# Minibinder variants against a Bacillaceae DUF3854 domain-containing protein

Target, a DUF3854 domain-containing protein from Bacillaceae: MGSGYLNRYGLRCHTFSSAKKPEGTGSGNPAPIHVAVPTSKLKEWKEGVSLKARTVWLSEGPLKCDIASDCIGKLYNPLEIDDIGDIFLALPGAGAWRLALPVLKEMGVEQVNICFDADAVSNVYVKKHLMECAKGLKEEGYRANLVLWNEDEAKGIDDLFIKNRLPHIKKLF

Starting binder: MIIEKWLEATLVVDEILENIDLLKDKKVRKEFKEISEWLKELEKSDDPMIKLLGKIGLKNVKKVEKKAQ

Structure prediction before any mutation:
């Protein structure tokens, strides 16, 4: 297992396949995925300890995910954090959800909050990716929730959290 | 589960919105009507997320209806 999980800004993305430092030569290796961890957890992390989480959020945009990750502890009851999750995996796009699978396995994840932008369920192409992601997560044995909120409140989850508003989180399967 | 059913149902609505000529098929019109009625029932739910799902789905139903005029 790699020890590269602990930089909230993606400087130390999970590196299952990137040890060779590709320079765009097309090896077929997946790009590193950004793991957004709350600042408080980064301060408490000890080198050599694998990052573990029961629940993670699957979203897009590394900076948005960093912001959202830091907001969780301010918005949710501390007793709920393990189930709600405060770590975000930032995909480069909804269609790239398979890049998360090795990271989910390494972290020991049991439950995934699928958290694309608020308008994802209104865009036919993004919705198809979301449905493929959900099916893939189910096939891999994960529990999954859909995260949903009114797009009039915010486009991204980070903006919603900054406004001190919570999304709906419901079991998808 | 209701979320999976909602995703599948609204995908049908979205595809009709992208190609309105699908409504020339009687089976498609029947399915669209059934989905619309089901989404209206969701909007009446006491569960805030289920209610929101109904509202979101009905936005595209209304777009289909307007485009079909």
């Amino acid at each position: 297992m790699g020890s590269g999980y602990l930089n909230r800004y993606g400087l130390r993305c999970h590196t299952f396949s990137s040890a060779k430092k590709p320079e765009g030569t097309g090896s077929g290796n997946p790009a590193p995925i950004h793991v957004a961890v709350p600042t408080s957890k980064l301060k408490e992390w000890k080198e050599g300890v694998s990052l573990k989480a029961r629940t993670v959020w699957l979203s897009e945009g590394p900076l948005k995910c960093d912001i959202a990750s830091d907001c969780i502890g301010k918005l949710y009851n501390p007793l709920e954090i393990d189930d709600i999750g405060d770590i975000f995996l930032a995909l480069p796009g909804a269609g790239a959800w398979r890049l998360a699978l090795p990271v989910l396995k390494e972290m020991g994840v049991e439950q995934v909050n699928i958290c694309f932008d608020a308008d994802a369920v209104s865009n036919v192409y993004v919705k198809k990716h979301l449905m493929e992601c959900a099916k893939g997560l189910k096939e891999e044995g994960y529990r999954a929730n859909l995260v949903l909120w009114n797009e009039d409140e915010a486009k991204g989850i980070d903006d919603l959290f900054i406004k001190n508003r919570l999304p709906h989180i419901k079991k998808l399967f | 589960m209701i979320i999976e059913k909602w995703l599948e149902a609204t995908l049908v609505v979205d595809e009709i919105l992208e190609n309105i000529d699908l409504l020339k098929d009687k089976k498609v019109r029947k399915e669209f009507k059934e989905i619309s009625e089901w989404l209206k029932e969701l909007e009446k739910s006491d569960d805030p997320m289920i209610k929101l799902l109904g509202k979101i789905g009905l936005k595209n139903v209304k777009k289909v209806e307007k485009k079909a005029q």

All structures and outcomes below were predicted by computation, and none was measured.

## Binder helices 1 and 4

Round 1 introduced Trp6Tyr/Glu15Gln/Met49Leu. Trp6 had rested against target Val121, and Met49 against target Leu146, Leu148, His168 and Lys170, while Glu15 had no lasting contact. Predicted affinity decreased sharply relative to the starting sequence, which remained the parent. The binder shifted, Tyr6 only grazed Val121, and Leu49 lost Leu146. Poorer hydrophobic packing was a plausible cause, though no single change could be blamed.

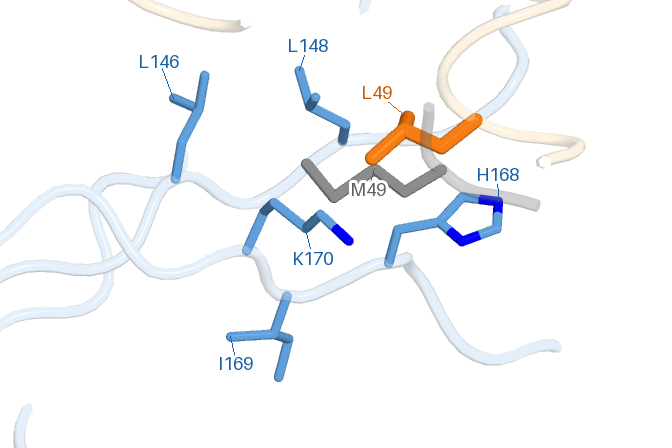
Met49Leu near target Leu146, Leu148, His168 and Lys170, with the old side chain gray, the new one orange and target residues blue. These views use one predicted model apiece and draw its polar contacts as dashes; the discussion ignores those that don't recur across predictions.

Round 2 tested Met1Ser/Leu52Tyr. Met1 had brushed target Leu172 and Phe173, and Leu52 had lain against target Leu148, Trp149 and Asn150. The modelled binder held the target more firmly, and this variant became the parent sequence. Ser1 hydrogen-bonded to the backbone of target Leu172, while Tyr52 kept Asn150 and hydrogen-bonded to the backbone of target Glu151. Binder Glu4 also gained a salt bridge with target Lys138. Both new residues carried hydroxyls, which probably suited the accessible backbone at these sites.

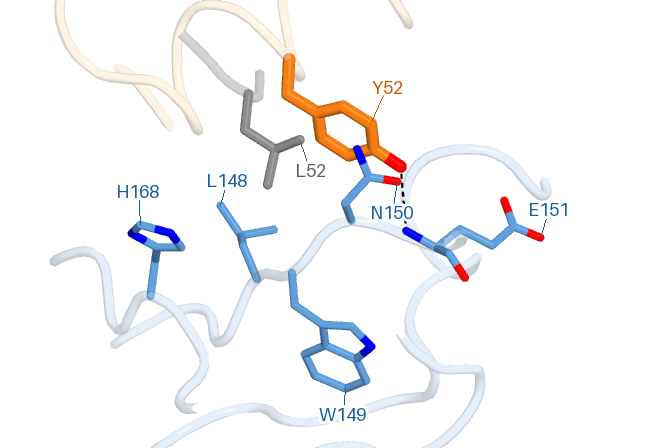
Leu52Tyr beside target Leu148, Trp149, Asn150 and Glu151.

## The amino terminus and the loop before helix 4

In round 3, Ser1Asn/Glu18Lys replaced the serine bonded to target Leu172 and a helix 1 glutamate that skimmed target Val124 and Lys128. Computed affinity moved downward, and the parent sequence was kept. Asn1 bonded to the backbone of target Lys171 instead, Lys18 found no partner, and binder Trp6 lost contact with target Lys127. A positive charge may have been unwelcome near this lysine-rich target helix.

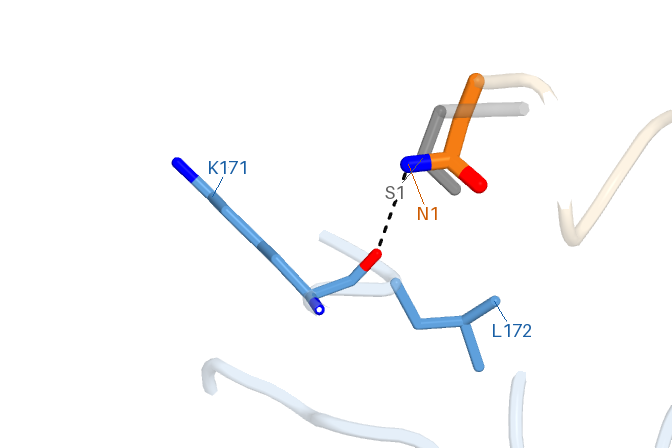
Ser1Asn beside target Lys171 and Leu172.

Round 4 combined Ile3Thr/Glu18Lys. Ile3 had nestled against target Leu146, Lys170 and Leu172, with Glu18 again at the periphery. The prediction pointed to a loss in affinity, and the pair was dropped. Thr3 hydrogen-bonded to the backbone of target Lys171 but gave up Leu146 and Lys170, and Lys18 sat near the like charge of target Lys128. Lost packing and repulsion could both have contributed, despite a new salt bridge from binder Glu15 to Lys128.

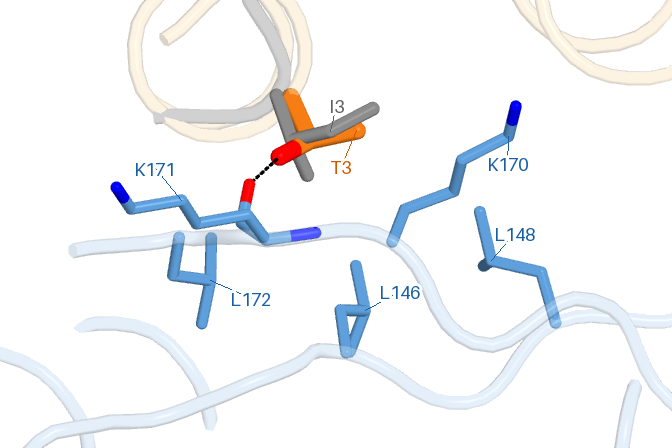
Ile3Thr among target Leu146, Leu148, Lys170, Lys171 and Leu172.

Round 5 made the changes Asp47Gln/Pro48Asn. Asp47, in the loop, had formed a salt bridge with target Lys170, and Pro48, at the start of helix 4, had lightly touched target His168. The predicted outcome was a decline in binding, so the parent sequence stood. Neutral Gln47 hardly met Lys170 and Asn48 made no persistent contact, making the lost charge pair the likeliest explanation.

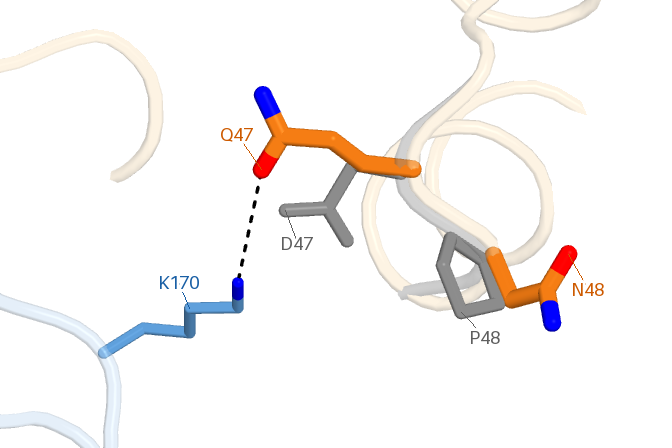
Asp47Gln/Pro48Asn near target Lys170, with the old binder overlaid on the new pose.

Round 6 examined Pro48Ser/Met49Ile. Beside the marginal Pro48, Met49 now contacted target Leu148, Trp149 and His168. The variant was predicted to bind more favorably than the parent sequence and replaced it. Ser48 stayed marginal, whereas Ile49 kept the methionine's partners and added target Lys170. The branched, less flexible isoleucine may have fitted this strand surface better, although its effect was not separated from that of Ser48.

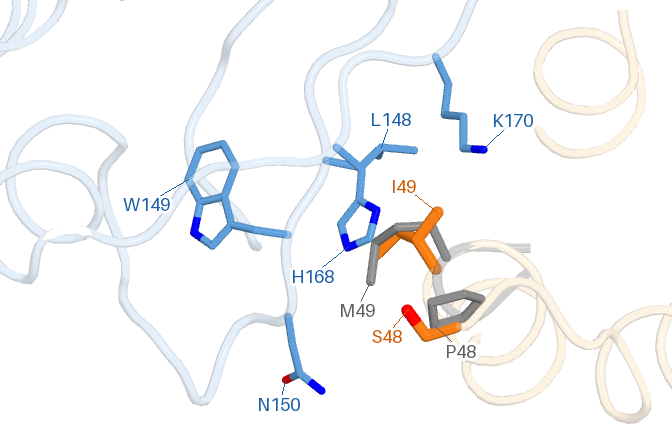
Met49Ile/Pro48Ser near target Leu148, Trp149, His168 and Lys170.

## Around target Val121 and Met131

Round 7 introduced Leu7Arg/Glu18Arg/Tyr52Gln. Leu7 had sat against target Lys127, Leu130 and Met131, Glu18 had grazed target Val124, and Tyr52 had engaged target Asn150 and Glu151. Predicted affinity decreased steeply, and the variant was discarded. The binder could not be placed reliably, so its new contacts were unknown. Arginine at a largely hydrophobic site beside a target lysine was one plausible liability.

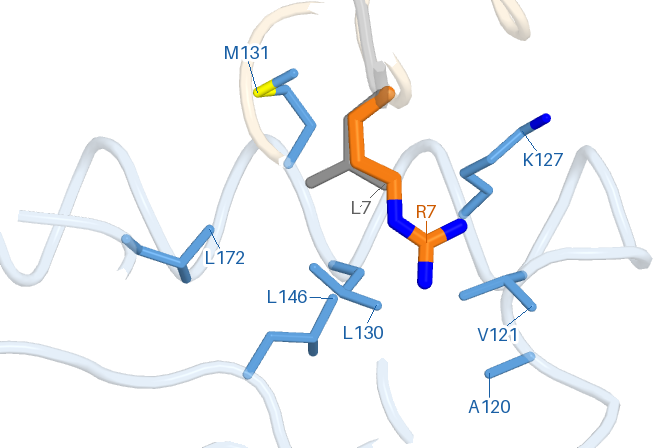
Leu7Arg near target Lys127, Leu130 and Met131, with the variant overlaid on the earlier design's pose.

Round 8 tested Trp6Met/Leu11Phe. Trp6 had covered target Val121, and Leu11 had contacted target Lys127, Lys128 and Met131. The modelled binder held the target far less firmly, leaving the parent sequence in place. Phe11 added target Val124, but Met6 made no stable contact and binder Leu7 lost Lys127. As in round 1, removal of the broad tryptophan ring may have been costly, although crowding by Phe11 could not be excluded.

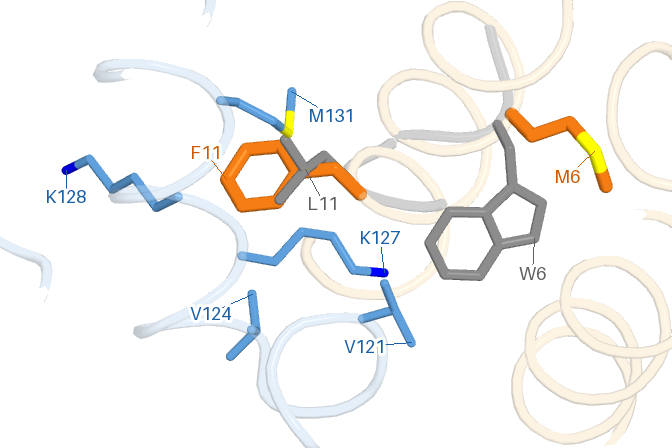
Leu11Phe/Trp6Met near target Val121, Val124, Lys127, Lys128 and Met131.

Round 9 brought in Ile3Val/Glu4Met/Asn60Thr. Ile3 had contacted target Leu146, Lys170 and Leu172, Glu4 had paired with target Lys138 and touched Leu172, and Asn60 had no regular partner. Computed affinity moved upward, and all three changes entered the parent sequence. Val3 kept the isoleucine's contacts and added target Leu148. Met4 gave up the salt bridge but spanned target Met131, Ala134 and Leu172, while Thr60 stayed clear of the interface. Fuller nonpolar coverage probably outweighed the lost, exposed charge pair.

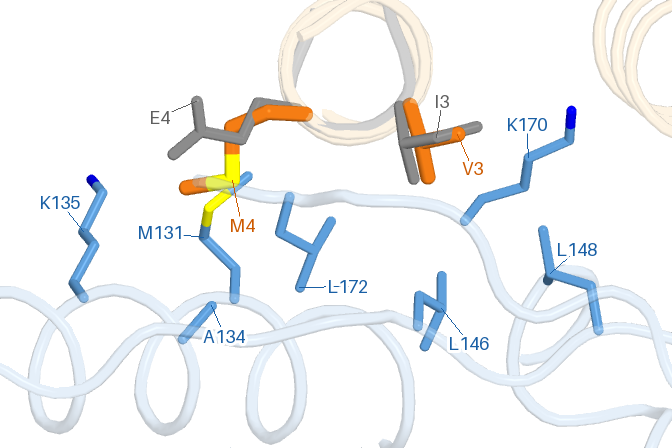
Ile3Val/Glu4Met among target Met131, Ala134, Leu146, Leu148 and Leu172.

In round 10, Leu7Met/Leu53Ala replaced leucines that had touched target Lys127, Leu130 and Met131 from helix 1, and target Leu148 from helix 4. A loss in affinity was predicted, and neither change was kept. Met7 exchanged Lys127 for target Leu146, binder Trp6 also lost Lys127, and Ala53 fell short of the target. Both sites seemed to prefer the shape of leucine.

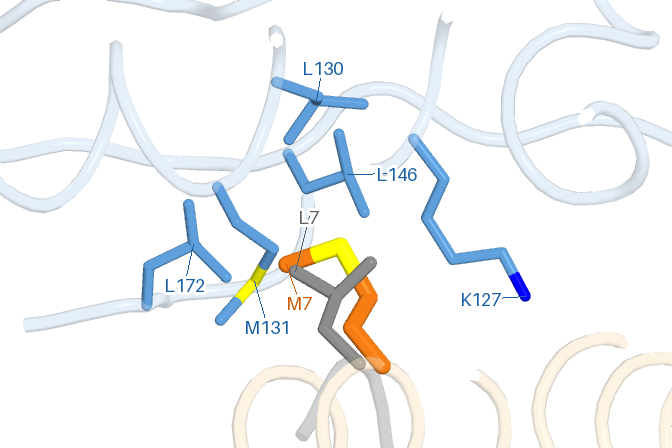
Leu7Met near target Lys127, Leu130, Met131 and Leu146.

Round 11 paired Glu8Ile/Leu53Tyr. Glu8 had leaned on target Met131, and Leu53 on target Leu148. The computed outcome was a large decline in binding, and the parent sequence was retained. Ile8 still touched Met131 and Tyr53 added target Val121 to Leu148, while binder Ile49 lost target Lys170. These contacts did not explain so large a drop, though tyrosine may have been too bulky for the site.

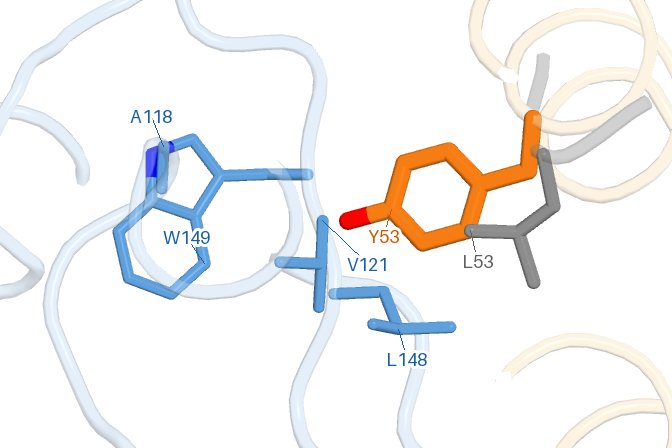
Leu53Tyr near target Val121, Leu148 and Trp149.

## The target strands and their flanks

Round 12 restored two starting residues and altered a third with Met4Glu/Ile49Met/Tyr52His. Met4 had covered target Met131, Ala134 and Leu172, Ile49 had contacted target Leu148, Trp149, His168 and Lys170, and Tyr52 had bonded to target Glu151. The variant was predicted to bind less favorably than the parent sequence and was set aside. Met49 kept the same partners, but Glu4 traded its packing for the salt bridge to target Lys138, and His52 merely brushed target Asn150. Positions 4 and 52 were therefore the likelier sources of the decline.

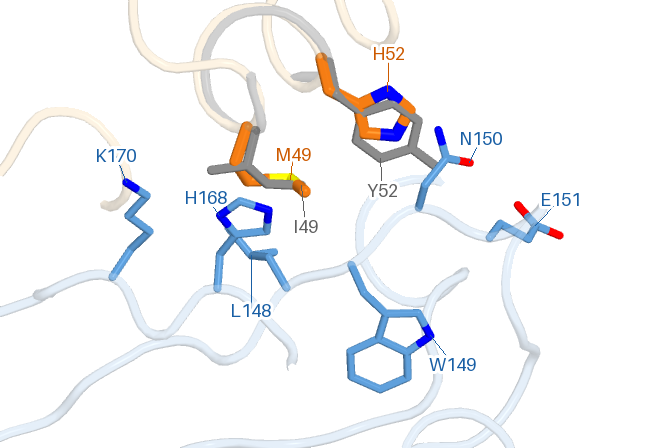
Ile49Met/Tyr52His near target Leu148, Asn150, Glu151, His168 and Lys170.

Round 13 introduced Val3Thr/Ile56Ala. Val3 had sat among target Leu146, Leu148, Lys170 and Leu172, whereas Ile56 had only skimmed target Val121 and Ser122. Predicted affinity decreased, and the parent sequence was unchanged. Ala56 remained marginal, and Thr3 again bonded to the backbone of target Lys171, this time losing the leucines. Because threonine resembles valine in shape, this round and round 4 suggested that polarity was unsuitable here.

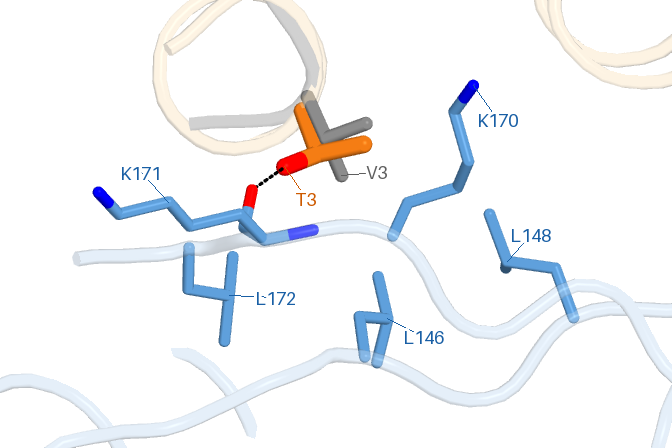
Val3Thr near target Leu146, Leu148, Lys171 and Leu172, with the old binder overlaid on the new pose.

Round 14 tested Val3Ala/Trp6Phe/Leu7Lys on the face of helix 1 that had covered the target's strand leucines, Val121, Lys127, Leu130 and Met131. The binder was predicted to hold the target much less firmly, and the changes were rejected. No dependable binding position emerged. Shrinking two hydrophobic residues and charging a third probably disrupted the central contact, echoing the arginine of round 7.

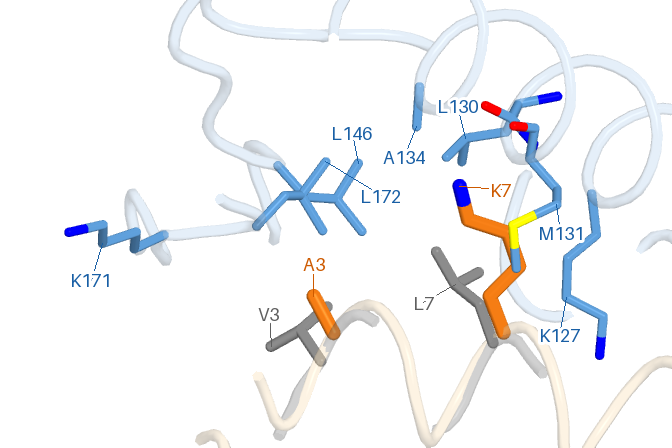
Leu7Lys/Val3Ala near target Lys127, Leu130, Met131, Leu146 and Leu172, with the variant overlaid on the earlier design's pose.

Round 15 examined Ser1Ala/Ile49Val. Ser1 had hydrogen-bonded to the backbone of target Lys171 and Leu172, and Ile49 had stretched from target Leu148 and Trp149 to His168 and Lys170. Computed affinity moved downward, so the parent sequence stayed. Ala1 lost the hydrogen bonds, Val49 lost Leu148 and Trp149, and binder Tyr52 no longer bonded to target Glu151. The missing hydroxyl and the shorter reach of valine could each have mattered.

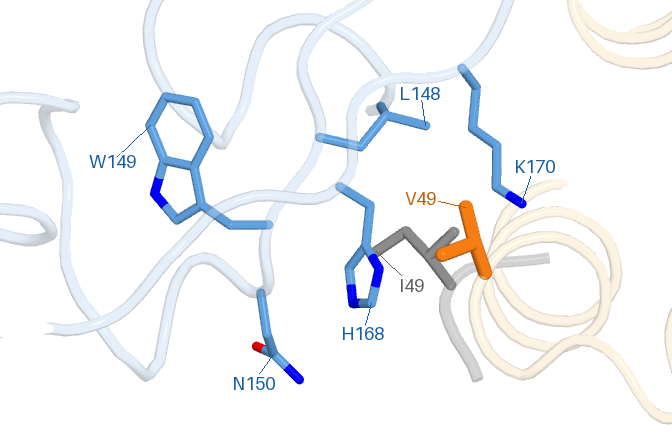
Ile49Val near target Leu148, Trp149, His168 and Lys170.

In round 16, Trp6Ile/Tyr52Val replaced the rings that had contacted target Val121 and Lys127 from helix 1, and target Asn150 and Glu151 from helix 4. The prediction indicated a large loss in affinity, and the variant was not pursued. Neither new residue kept hold of the target, the binder shifted, and its Val3 lost target Leu146 and Leu148. The long aromatic side chains had probably helped fix the binder's orientation.

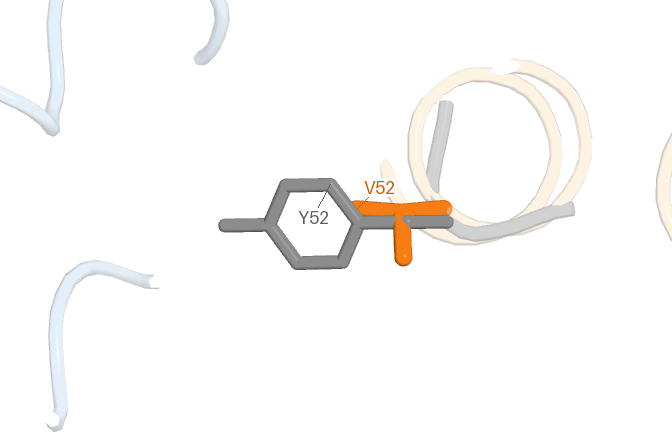
Tyr52Val, with the old binder overlaid on the new pose and no target residue near enough to be drawn.

Round 17 made the changes Glu8Asp/Ile49Val. Glu8 had touched target Met131, and Ile49 target Leu148, Trp149, His168 and Lys170. The predicted outcome was a steep decline in binding, and the parent sequence was kept. Val49 again lost Leu148 and Trp149, binder Tyr52 lost its hydrogen bond, and binder Val3 lost Leu148 and Lys170. Asp8 still met Met131, so its contacts did not explain why this drop exceeded that of round 15. Aspartate, like the isoleucine of round 11, forms helices less readily than glutamate, which may have contributed.

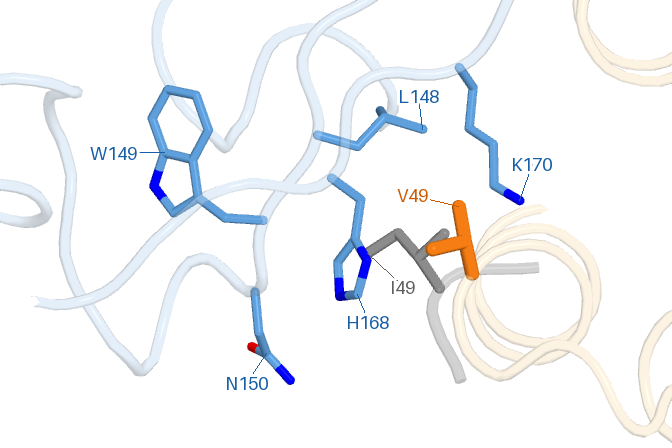
Ile49Val beside target Leu148, Trp149, Asn150, His168 and Lys170.

## The interface as a whole

The best design came from round 9 and carried Met1Ser/Ile3Val/Glu4Met/Pro48Ser/Met49Ile/Leu52Tyr/Asn60Thr. It was predicted to bind far better than the starting sequence, with a confidently modelled interface.

Final binder: SIVMKWLEATLVVDEILENIDLLKDKKVRKEFKEISEWLKELEKSDDSIIKYLGKIGLKTVKKVEKKAQ

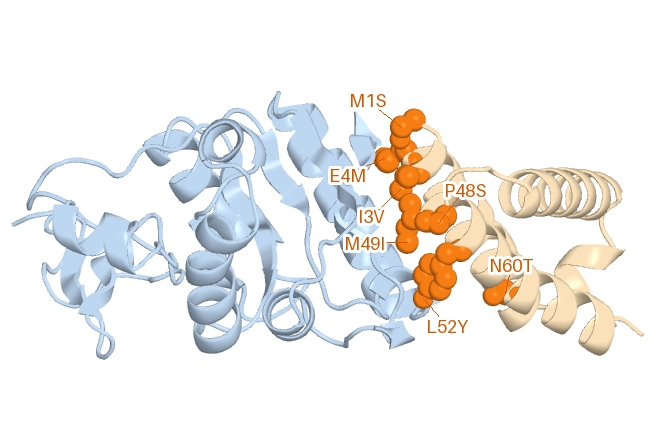
The final complex, with the target pale blue, the binder pale orange and side chains differing from the start shown as orange spheres.

The predictions favored a closely fitted hydrophobic center. On binder helix 1, this meant valine or isoleucine at position 3 against the target's strand leucines, methionine at 4 over target Met131 and Ala134, tryptophan at 6 against target Val121, and leucine at 7 against target Leu130 and Met131. On helix 4, it meant isoleucine at 49 and leucine at 53, both meeting target Leu148. Binder Leu11 and Glu8 completed the cover of Met131.

At the rim, the models favored serine at binder position 1 and tyrosine at 52 for hydrogen bonds to the target backbone, and aspartate at 47 opposite target Lys170. Binder Thr10 and Asp14 made polar contacts with target Lys127 but were never varied.

Because changes were always tested in groups, individual preferences remained inferences. The predictions argued against replacing binder Trp6 or Glu8, putting a polar residue at 3, adding positive charge at 7 or 18, shortening 49 or 52, and making 53 much smaller or larger.